Q: An aspartate, the signature residue of aspartic proteases, marks this site on a peptidase A2 domain-containing protein from Bacteroidota. The target reads: MTSLKLIQLNFSTGGYNLLARVIINGKPALFLVDTGSAQTVLDTDHMQKFVSQTELKRNARKNLAPGSTSVYSYIANIETLEIGSIVIKDYKATAVDLSHINRAFRGMGNPQVDGLLGCDLLRHCKATLKFEERVLELGALVEPTEAAQNAIIE

The starting minibinder, 69 residues long, reads: NIYVEILYLLGSLFGGSYKVLSEFFKKKFGGKTAEEVRKILEKMEPDEVHKYMKDFFDSDEMQAVIKAN

Predicted starting complex, target first:
């Protein structure tokens, strides 16, 4: 089991935000922990930090009709996504426009975020959020050990 | 619809119980609650929802939150 220390941001309106540092294709990234979302997303403008221009154009052609310049979503392949000690290969990330969040955060003096960390990855990592400790505890990678152990042992 | 999920994440982040988002929606949807409006937005095209998200961030309600922080 590994732990990922989170950055907490407090707002005067009583809201809490927890930020996780992750590594996308070898580069540091900052994600807002979002237990209310089914999927993890990355900011469209920030995606170019992590993915080559050639790969961005190729993925856009695959996922969008010709002539579309949708700023609403794209699918991009992330070769390596590291969350603490957990490494996820070939993750298909949805890129969405998060510029409005980052504009509000900038106006408040907060750091800019590269994405939202959703339940798909939180469940994959068997994450336990310890609110008081500001820690995301990560389980081992999902292995078929319990099911495989039961089949083998019998 | 991912933009609905993002919009309601934002409403919870800045108000805890969607107060700021609900105040914005009263002007746009005739006094419906944020929960009632969510059902309407889930049926919309993502482009339309993205426009509401932009309008929310430009609203007087959200600008007041930004200034207070």
């Amino acid at each position: 089991m590994t732990s990922l220390k989170l950055i907490q941001l407090n707002f005067s309106t009583g809201g809490y935000n927890l930020l996780a540092r992750v590594i996308i294709n070898g580069k540091p990234a900052l994600f807002l922990v979002d237990t209310g979302s089914a999927q993890t997303v990355l900011d469209t403008d920030h995606m170019q930090k992590f993915v080559s221009q050639t790969e961005l154009k190729r993925n856009a052609r695959k996922n969008l009709a010709p002539g579309s310049t949708s700023v609403y979503s794209y699918i991009a392949n992330i070769e390596t996504l590291e969350i603490g000690s957990i490494v996820i290969k070939d993750y298909k990330a949805t890129a969405v426009d998060l510029s409005h969040i980052n504009r509000a955060f900038r106006g408040m003096g907060n750091p800019q975020v590269d994405g939202l960390l959703g339940c798909d990855l939180l469940r994959h990592c068997k994450a336990t959020l310890k609110f008081e400790e500001r820690v995301l505890e990560l389980g081992a990678l999902v292995e078929p050990t319990e099911a495989a152990q039961n089949a083998i042992i019998e | 619809n991912i933009y609905v999920e993002i919009l309601y994440l934002l409403g919870s982040l800045f108000g805890g119980s969607y107060k700021v988002l609900s105040e914005f929606f009263k002007k746009k949807f005739g006094g419906k609650t944020a929960e009632e409006v969510r059902k309407i937005l889930e049926k919309m095209e993502p482009d339309e929802v993205h426009k509401y998200m932009k309008d929310f961030f430009d609203s007087d309600e959200m600008q007041a939150v930004i200034k207070a922080n």

How do they meet?

A: All structures and binding outcomes here are computed, not measured. Binder helix 1 lies against the target's Asp34 and hydrophobic residues including Val96 and Ile101. Helix 4 faces target Tyr72, Asp97, His100 and Arg103, while helix 5 and the tail reach target Met108.

Q: Take binder Met53 to Leu with Met62 to Leu. Met53, in helix 4, grazes target Asp97 and His100; Met62, in helix 5, grazes Ala104 and Met108. Is this variant predicted to bind more strongly?

A: No, it appears comparable, so the start remains the running best. Leu53 brushes target His100 and Leu62 has no lasting contact, suggesting neither methionine contributes much.

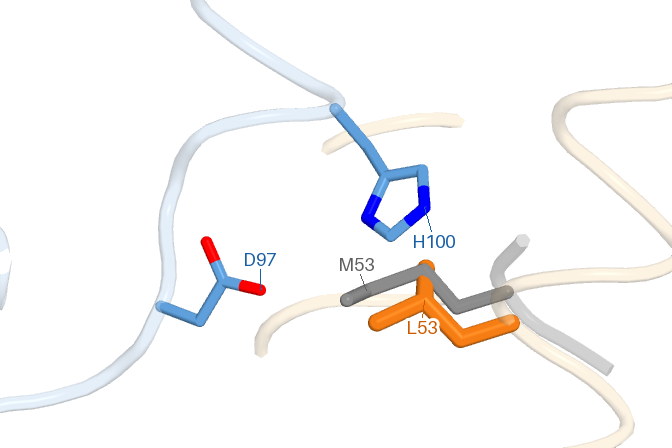
Met53 to Leu, with the old side chain gray, the new one orange, and target Asp97 and His100 blue. Only one of the repeated predictions is pictured each time, with dashes for its possible hydrogen bonds; some don't hold up in repeat predictions, and the text doesn't count them.

Q: Ile6, in helix 1, rests on target Val96 and Ile101. Is binding impaired by Ile6 to Val, with the loosely engaged Met62 to Ile?

A: Yes, predicted binding is impaired, and no reliable pose emerges. Shorter valine may underfill the hydrophobic patch, though either swap could be responsible.

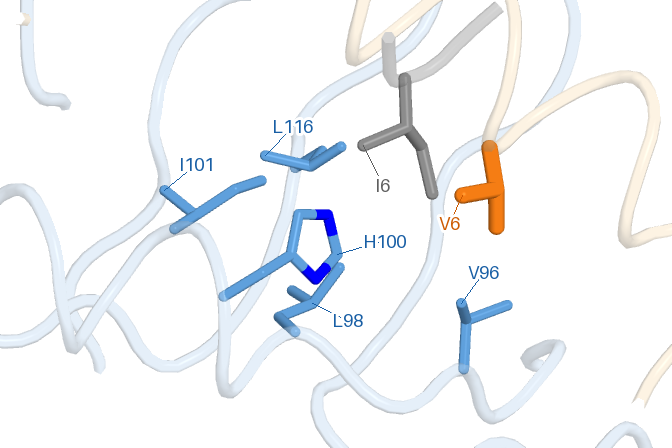
Ile6 to Val near target Val96, Leu98 and Ile101.

Q: His50 lies against target Tyr72 and hydrogen-bonds to Asp97, while binder Ala68 has no regular partner. Is His50 to Phe with Ala68 to Ser bad news?

A: The prediction is neutral news. Phe50 contacts both target residues, perhaps replacing the hydrogen bond with packing, and Ser68 skims target Ser12.

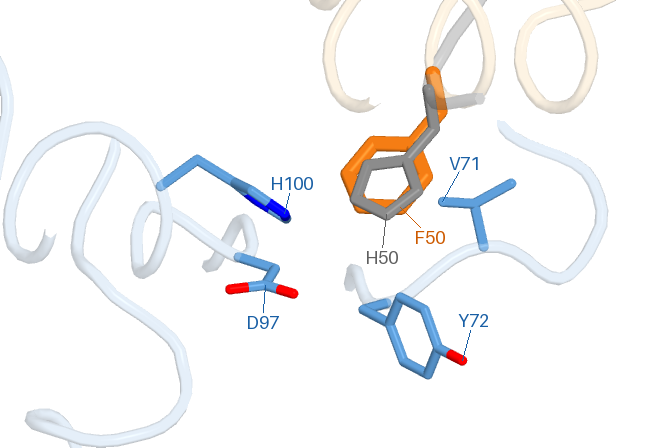
His50 to Phe beside target Tyr72 and Asp97.

Q: Phe57 sits against target His100 and Ala104. Does Phe57 to Trp, with Ile6 to Val beside target Ile101, strengthen binding?

A: No, modelled binding gets weaker, with no dependable placement. Both variants containing Val6 fare worse, which casts suspicion on it without clearing the bulky tryptophan.

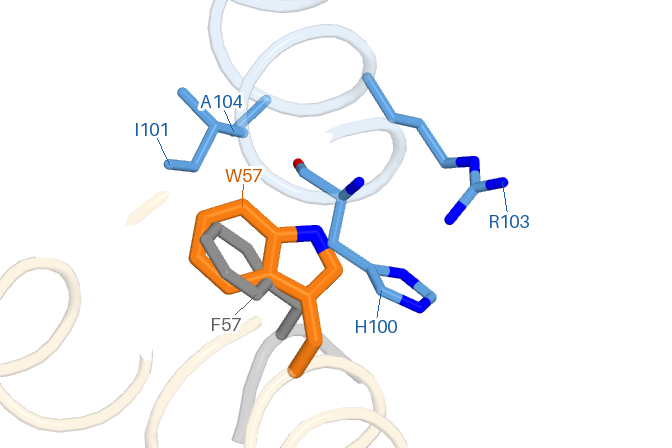
Phe57 to Trp near target His100, Arg103 and Ala104.

Q: Glu5 grazes target Ser37 and Ala38; binder Phe14 nestles among target Phe11, Phe105 and Met108. Is Glu5 to Tyr with Phe14 to Glu predicted to bind more strongly?

A: No, it appears to bind more weakly, and its pose is uncertain. A charge among hydrophobic residues may be costly, but Tyr5 could also contribute.

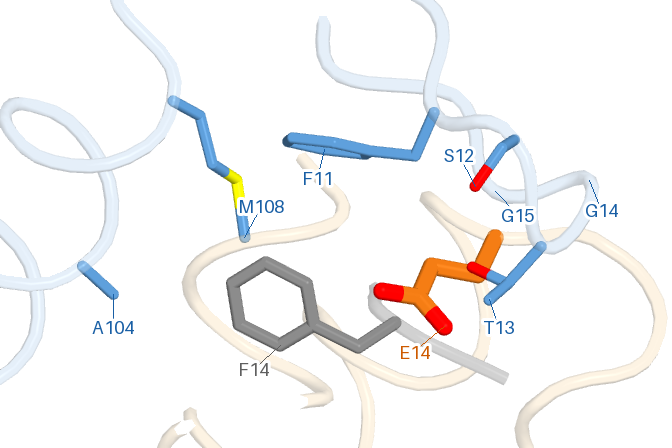
Phe14 to Glu, overlaid on the earlier pose, near target Phe11 and Met108.

Q: Binder Asp47 and His50 both touch target Tyr72. Is binding impaired by Asp47 to Val with His50 to Met?

A: No, it's predicted to be preserved. Both replacements still meet Tyr72, and the lost hydrogen bond to target Asp97 seems dispensable.

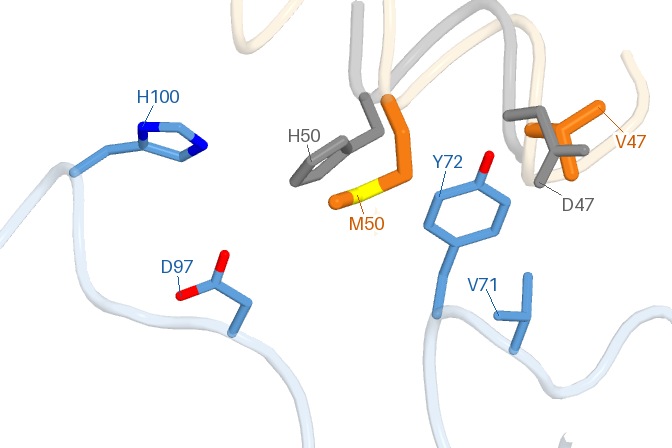
His50 to Met and Asp47 to Val near target Tyr72 and Asp97.

Q: The binder's terminal Asn69 hydrogen-bonds to target Ser12 and, like Phe14, touches target Met108. Is Phe14 to Gln with Asn69 to Trp bad news?

A: Yes, predicted binding suffers. Without a trustworthy pose, contacts can't explain why.

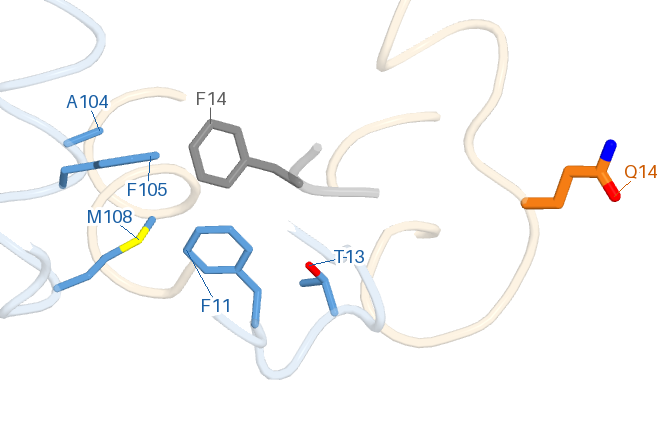
Phe14 to Gln, overlaid on the earlier pose, near target Phe11, Phe105 and Met108.

Q: Asp47 meets target Tyr72, and Lys54 meets target His100. Does Asp47 to Glu with Lys54 to Glu strengthen binding?

A: Yes, computed binding strengthens, making this the running best. Both glutamates keep those partners, and binder Tyr3 gains a hydrogen bond to target Asp97's backbone. That may offset Glu54 sitting near Asp97's like charge, but the cause is unclear.

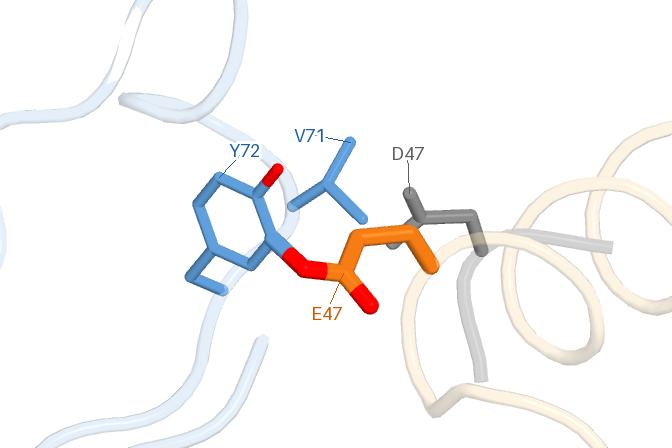
Asp47 to Glu beside target Val71 and Tyr72.

Q: Glu47 now touches target Tyr72, and Ile66 touches target Ala104. Is Glu47 to Gln with Ile66 to Met expected to bind more strongly?

A: No, it appears comparable and isn't kept. Both contacts persist, suggesting position 47 doesn't need a charge.

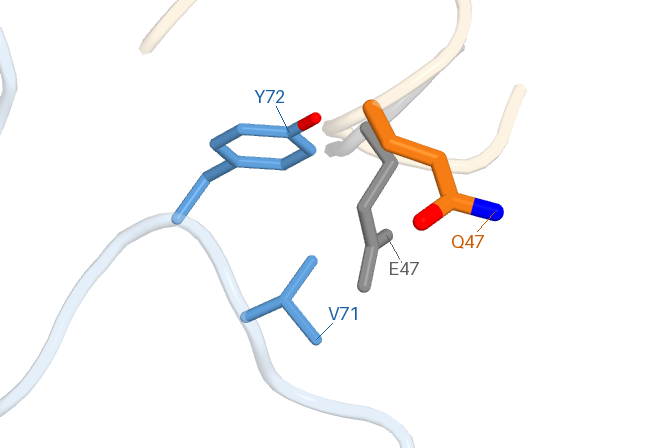
Glu47 to Gln beside target Val71 and Tyr72.

Q: In the running best, Glu5 hydrogen-bonds to target Ala38's backbone, and binder Val65 lacks a stable contact. Is binding impaired by Glu5 to His with Val65 to Ile?

A: Not at all; predicted binding is enhanced, and both swaps carry forward. His5 hydrogen-bonds to target Asp34 and lies against Gly36 and Ser37, while Ile65 grazes target Thr13. Histidine plausibly suits the aspartate better than another acid does, though its effect isn't isolated.

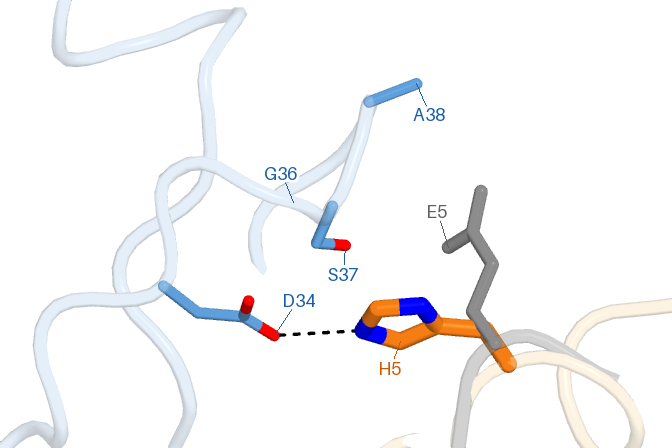
Glu5 to His near target Asp34, Gly36 and Ser37.

Q: His50 engages target Tyr72 and Asp97, and Met53 leans on target His100. Is His50 to Phe with Met53 to Gln bad news?

A: No, good news: modelled binding rises, giving a new running best. Phe50 covers target Asp97 and His100, and Gln53 hydrogen-bonds to His100. Since the earlier Phe50 variant is neutral, that bond or the combination may be what helps.

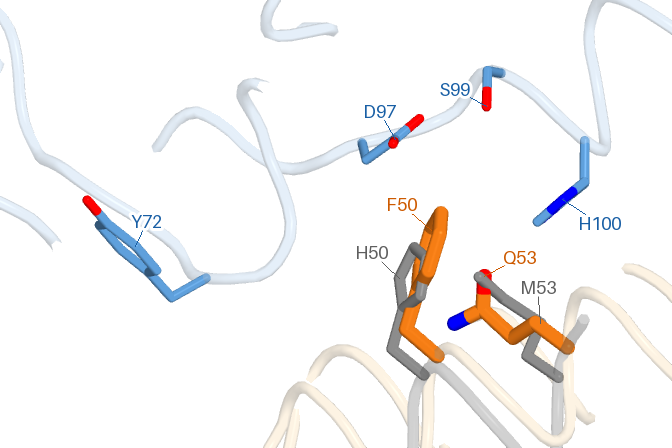
His50 to Phe and Met53 to Gln near target Asp97 and His100.

Q: Leu9 fits against target Ile101 and Leu116. Does Leu9 to Trp, with His100's partner Gln53 to Leu, strengthen binding?

A: No, predicted binding gets much weaker. Trp9 reaches target Leu32, Ile101 and Phe105, but binder Ile6, Leu10 and Leu13 lose contacts, as if the large ring displaces helix 1. Leu53 touches target His100 but cannot supply the hydrogen bond.

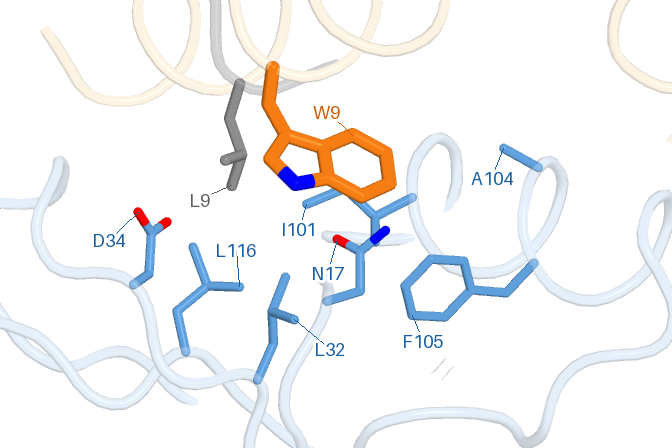
Leu9 to Trp among target Leu32, Ile101, Phe105 and Leu116.

Q: Leu10 contacts target His100 and Ile101, while Asn69 hydrogen-bonds to target Ser12 and Thr13. Is Leu10 to Ile with Asn69 to Asp predicted to bind more strongly?

A: No, it appears to bind far more weakly. Ile10 keeps its partners; Asp69 holds Ser12 but loses Thr13. Branching near the helix backbone or added charge might hurt, but these modest contact changes hardly explain so large a drop.

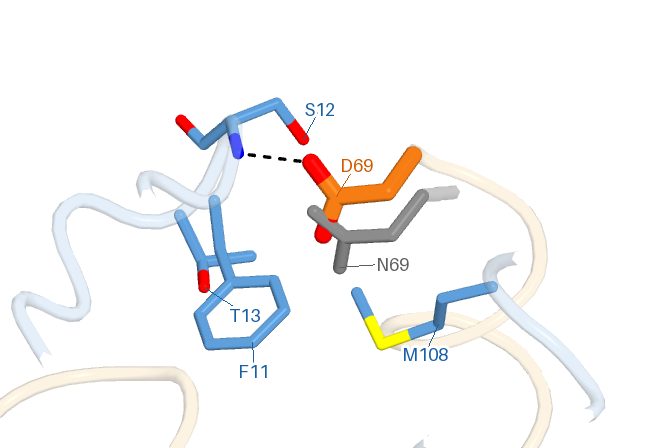
Asn69 to Asp near target Phe11, Ser12 and Thr13.

Q: Phe14 contacts target Phe11, Ala104, Phe105 and Met108; Phe57 contacts target His100, Arg103 and Ala104. Is binding impaired by Phe14 to Ala with Phe57 to Val?

A: No, it's predicted to be enhanced, and this becomes the running best. Ala14 only skims target Thr13, and Val57 keeps just Arg103. Meanwhile binder Leu13 reaches target Phe11, and binder Asp58 forms a salt bridge with Arg103. Smaller side chains may let their neighbors settle better.

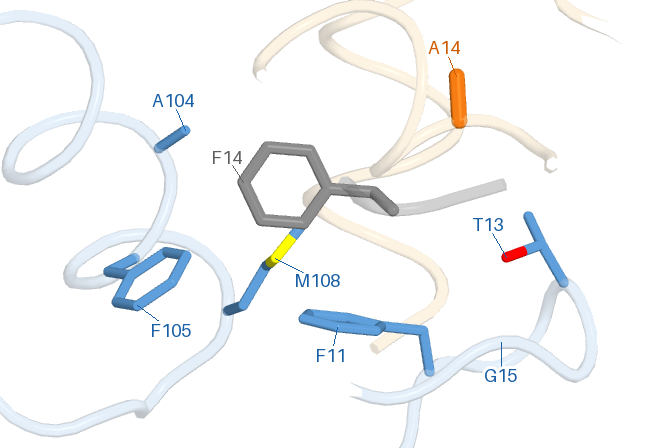
Phe14 to Ala near target Phe11, Thr13 and Phe105.

Q: Leu13 lies on target Phe11 and Phe105, and Gly15, in the binder's adjoining loop, brushes target Thr13. Is Leu13 to Gln with Gly15 to Val bad news?

A: Yes, computed binding suffers. Gln13 hydrogen-bonds to target Val33's backbone and Val15 reaches target Met108, but this probably doesn't repay leucine's lost fit against the aromatic rings.

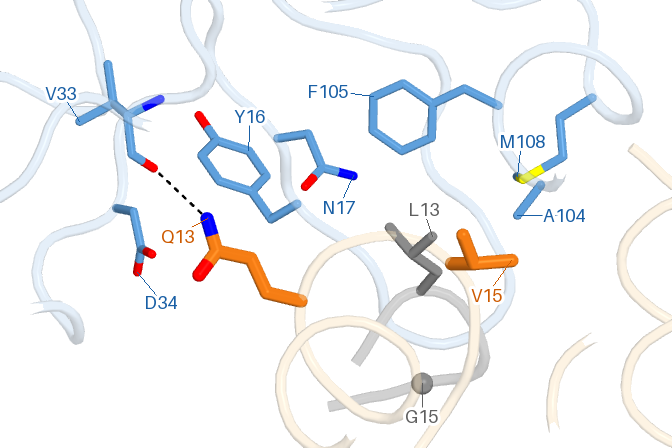
Leu13 to Gln and Gly15 to Val, with the old binder overlaid on the new pose, near target Val33, Phe105 and Met108.

Q: In helix 4, Pro46 grazes target Val71 and binder Glu47 rests against it. Does Pro46 to Gly with Glu47 to Leu strengthen binding?

A: No, predicted binding gets far weaker, with no convincing pose. Position 47 tolerates valine and glutamine in earlier variants, so glycine loosening the helix is a plausible but unproven cause.

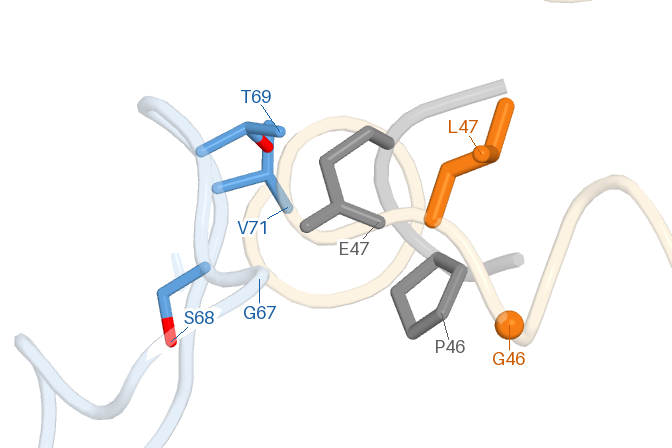
Glu47 to Leu and Pro46 to Gly, overlaid on the earlier pose, near target Thr69 and Val71.

Q: Glu47 and Phe50 share target Val71, and Phe50 also covers target Asp97 and His100. Is Glu47 to Val with Phe50 to Ser predicted to bind more strongly?

A: No, it appears comparable, so the running best stands. Val47 disengages and Ser50 makes only glancing contact. Binder Pro46 now meets target Tyr72, perhaps compensating.

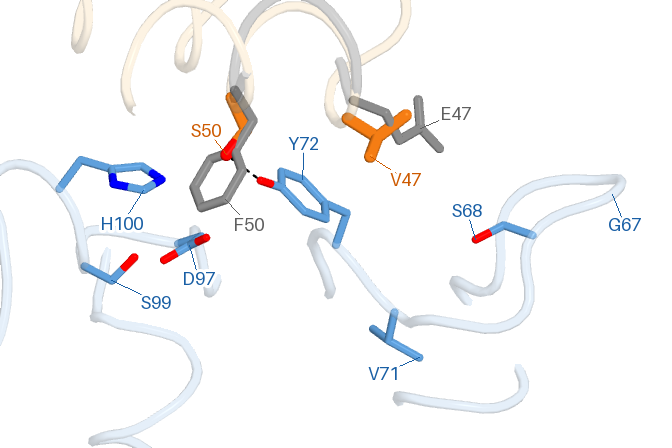
Phe50 to Ser and Glu47 to Val near target Val71, Asp97 and His100.

Q: His5 hydrogen-bonds to target Asp34, and Phe50 lies over target Asp97. Is binding impaired by His5 to Glu with Phe50 to Lys?

A: Yes, modelled binding is impaired, despite a salt bridge from Lys50 to Asp97. Glu5 loses the Asp34 bond, again suggesting that this aspartate prefers histidine to an acid.

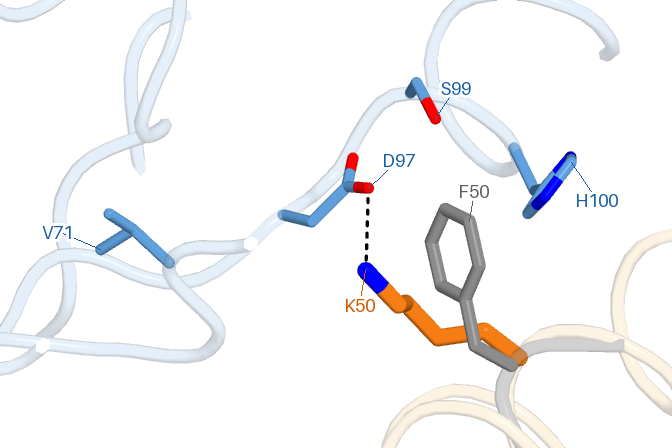
Phe50 to Lys near target Asp97 and His100.

Q: Val57 touches target Arg103, and Ile66 spans target Ala104, Gly107 and Met108. Is Val57 to Tyr with Ile66 to Val bad news?

A: Yes, binding is expected to suffer. Tyr57 adds contact with target His100 and Ala104, but binder Asp58 loses its salt bridge and Val66 loses Met108. Either loss could matter.

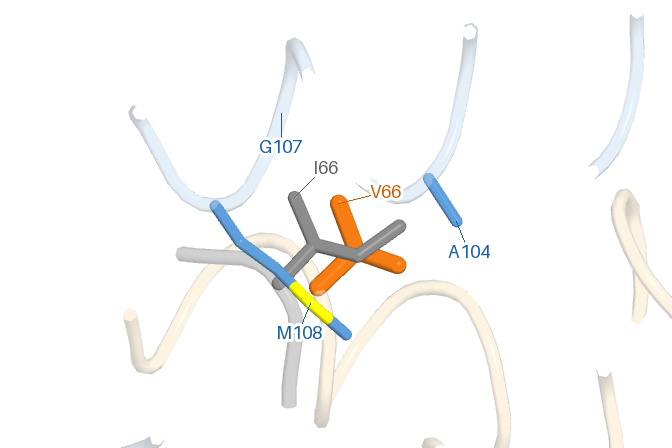
Ile66 to Val near target Ala104, Gly107 and Met108.

Q: Which design comes out best overall?

A: The one carrying His5, Ala14, Glu47, Phe50, Gln53, Glu54, Val57 and Ile65. Its interface is confidently modelled, and it is predicted to bind far better than the start: NIYVHILYLLGSLAGGSYKVLSEFFKKKFGGKTAEEVRKILEKMEPEEVFKYQEDFVDSDEMQAIIKAN

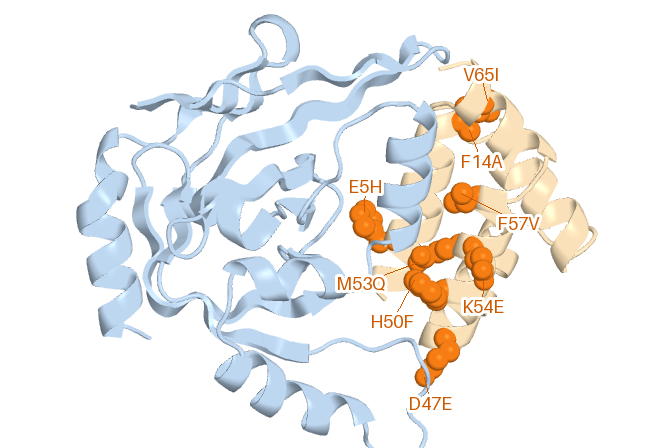
The final complex, target pale blue and binder pale orange, with changed side chains as orange spheres.

Q: So what does this target want from a binder?

A: The predictions favor aliphatic side chains along helix 1, with Ile2, Ile6, Leu9, Leu10 and Leu13 on the target's hydrophobic surface. Alongside them, Tyr3 hydrogen-bonds to target Tyr72's backbone, and His5 to target Asp34. They favor small residues at binder positions 14 and 57 together, Gln53 beside target His100, acidic Asp58 opposite target Arg103, Ile66 reaching target Met108, and neutral Asn69 at target Ser12. Binder positions 47 and 50 are more forgiving.

They disfavor variants that shorten Ile6 or Ile66, enlarge Leu9, make positions 13 or 14 polar, put glycine at 46, or pair Ile10 with Asp69. Because the swaps come in pairs, each single-position preference remains an inference.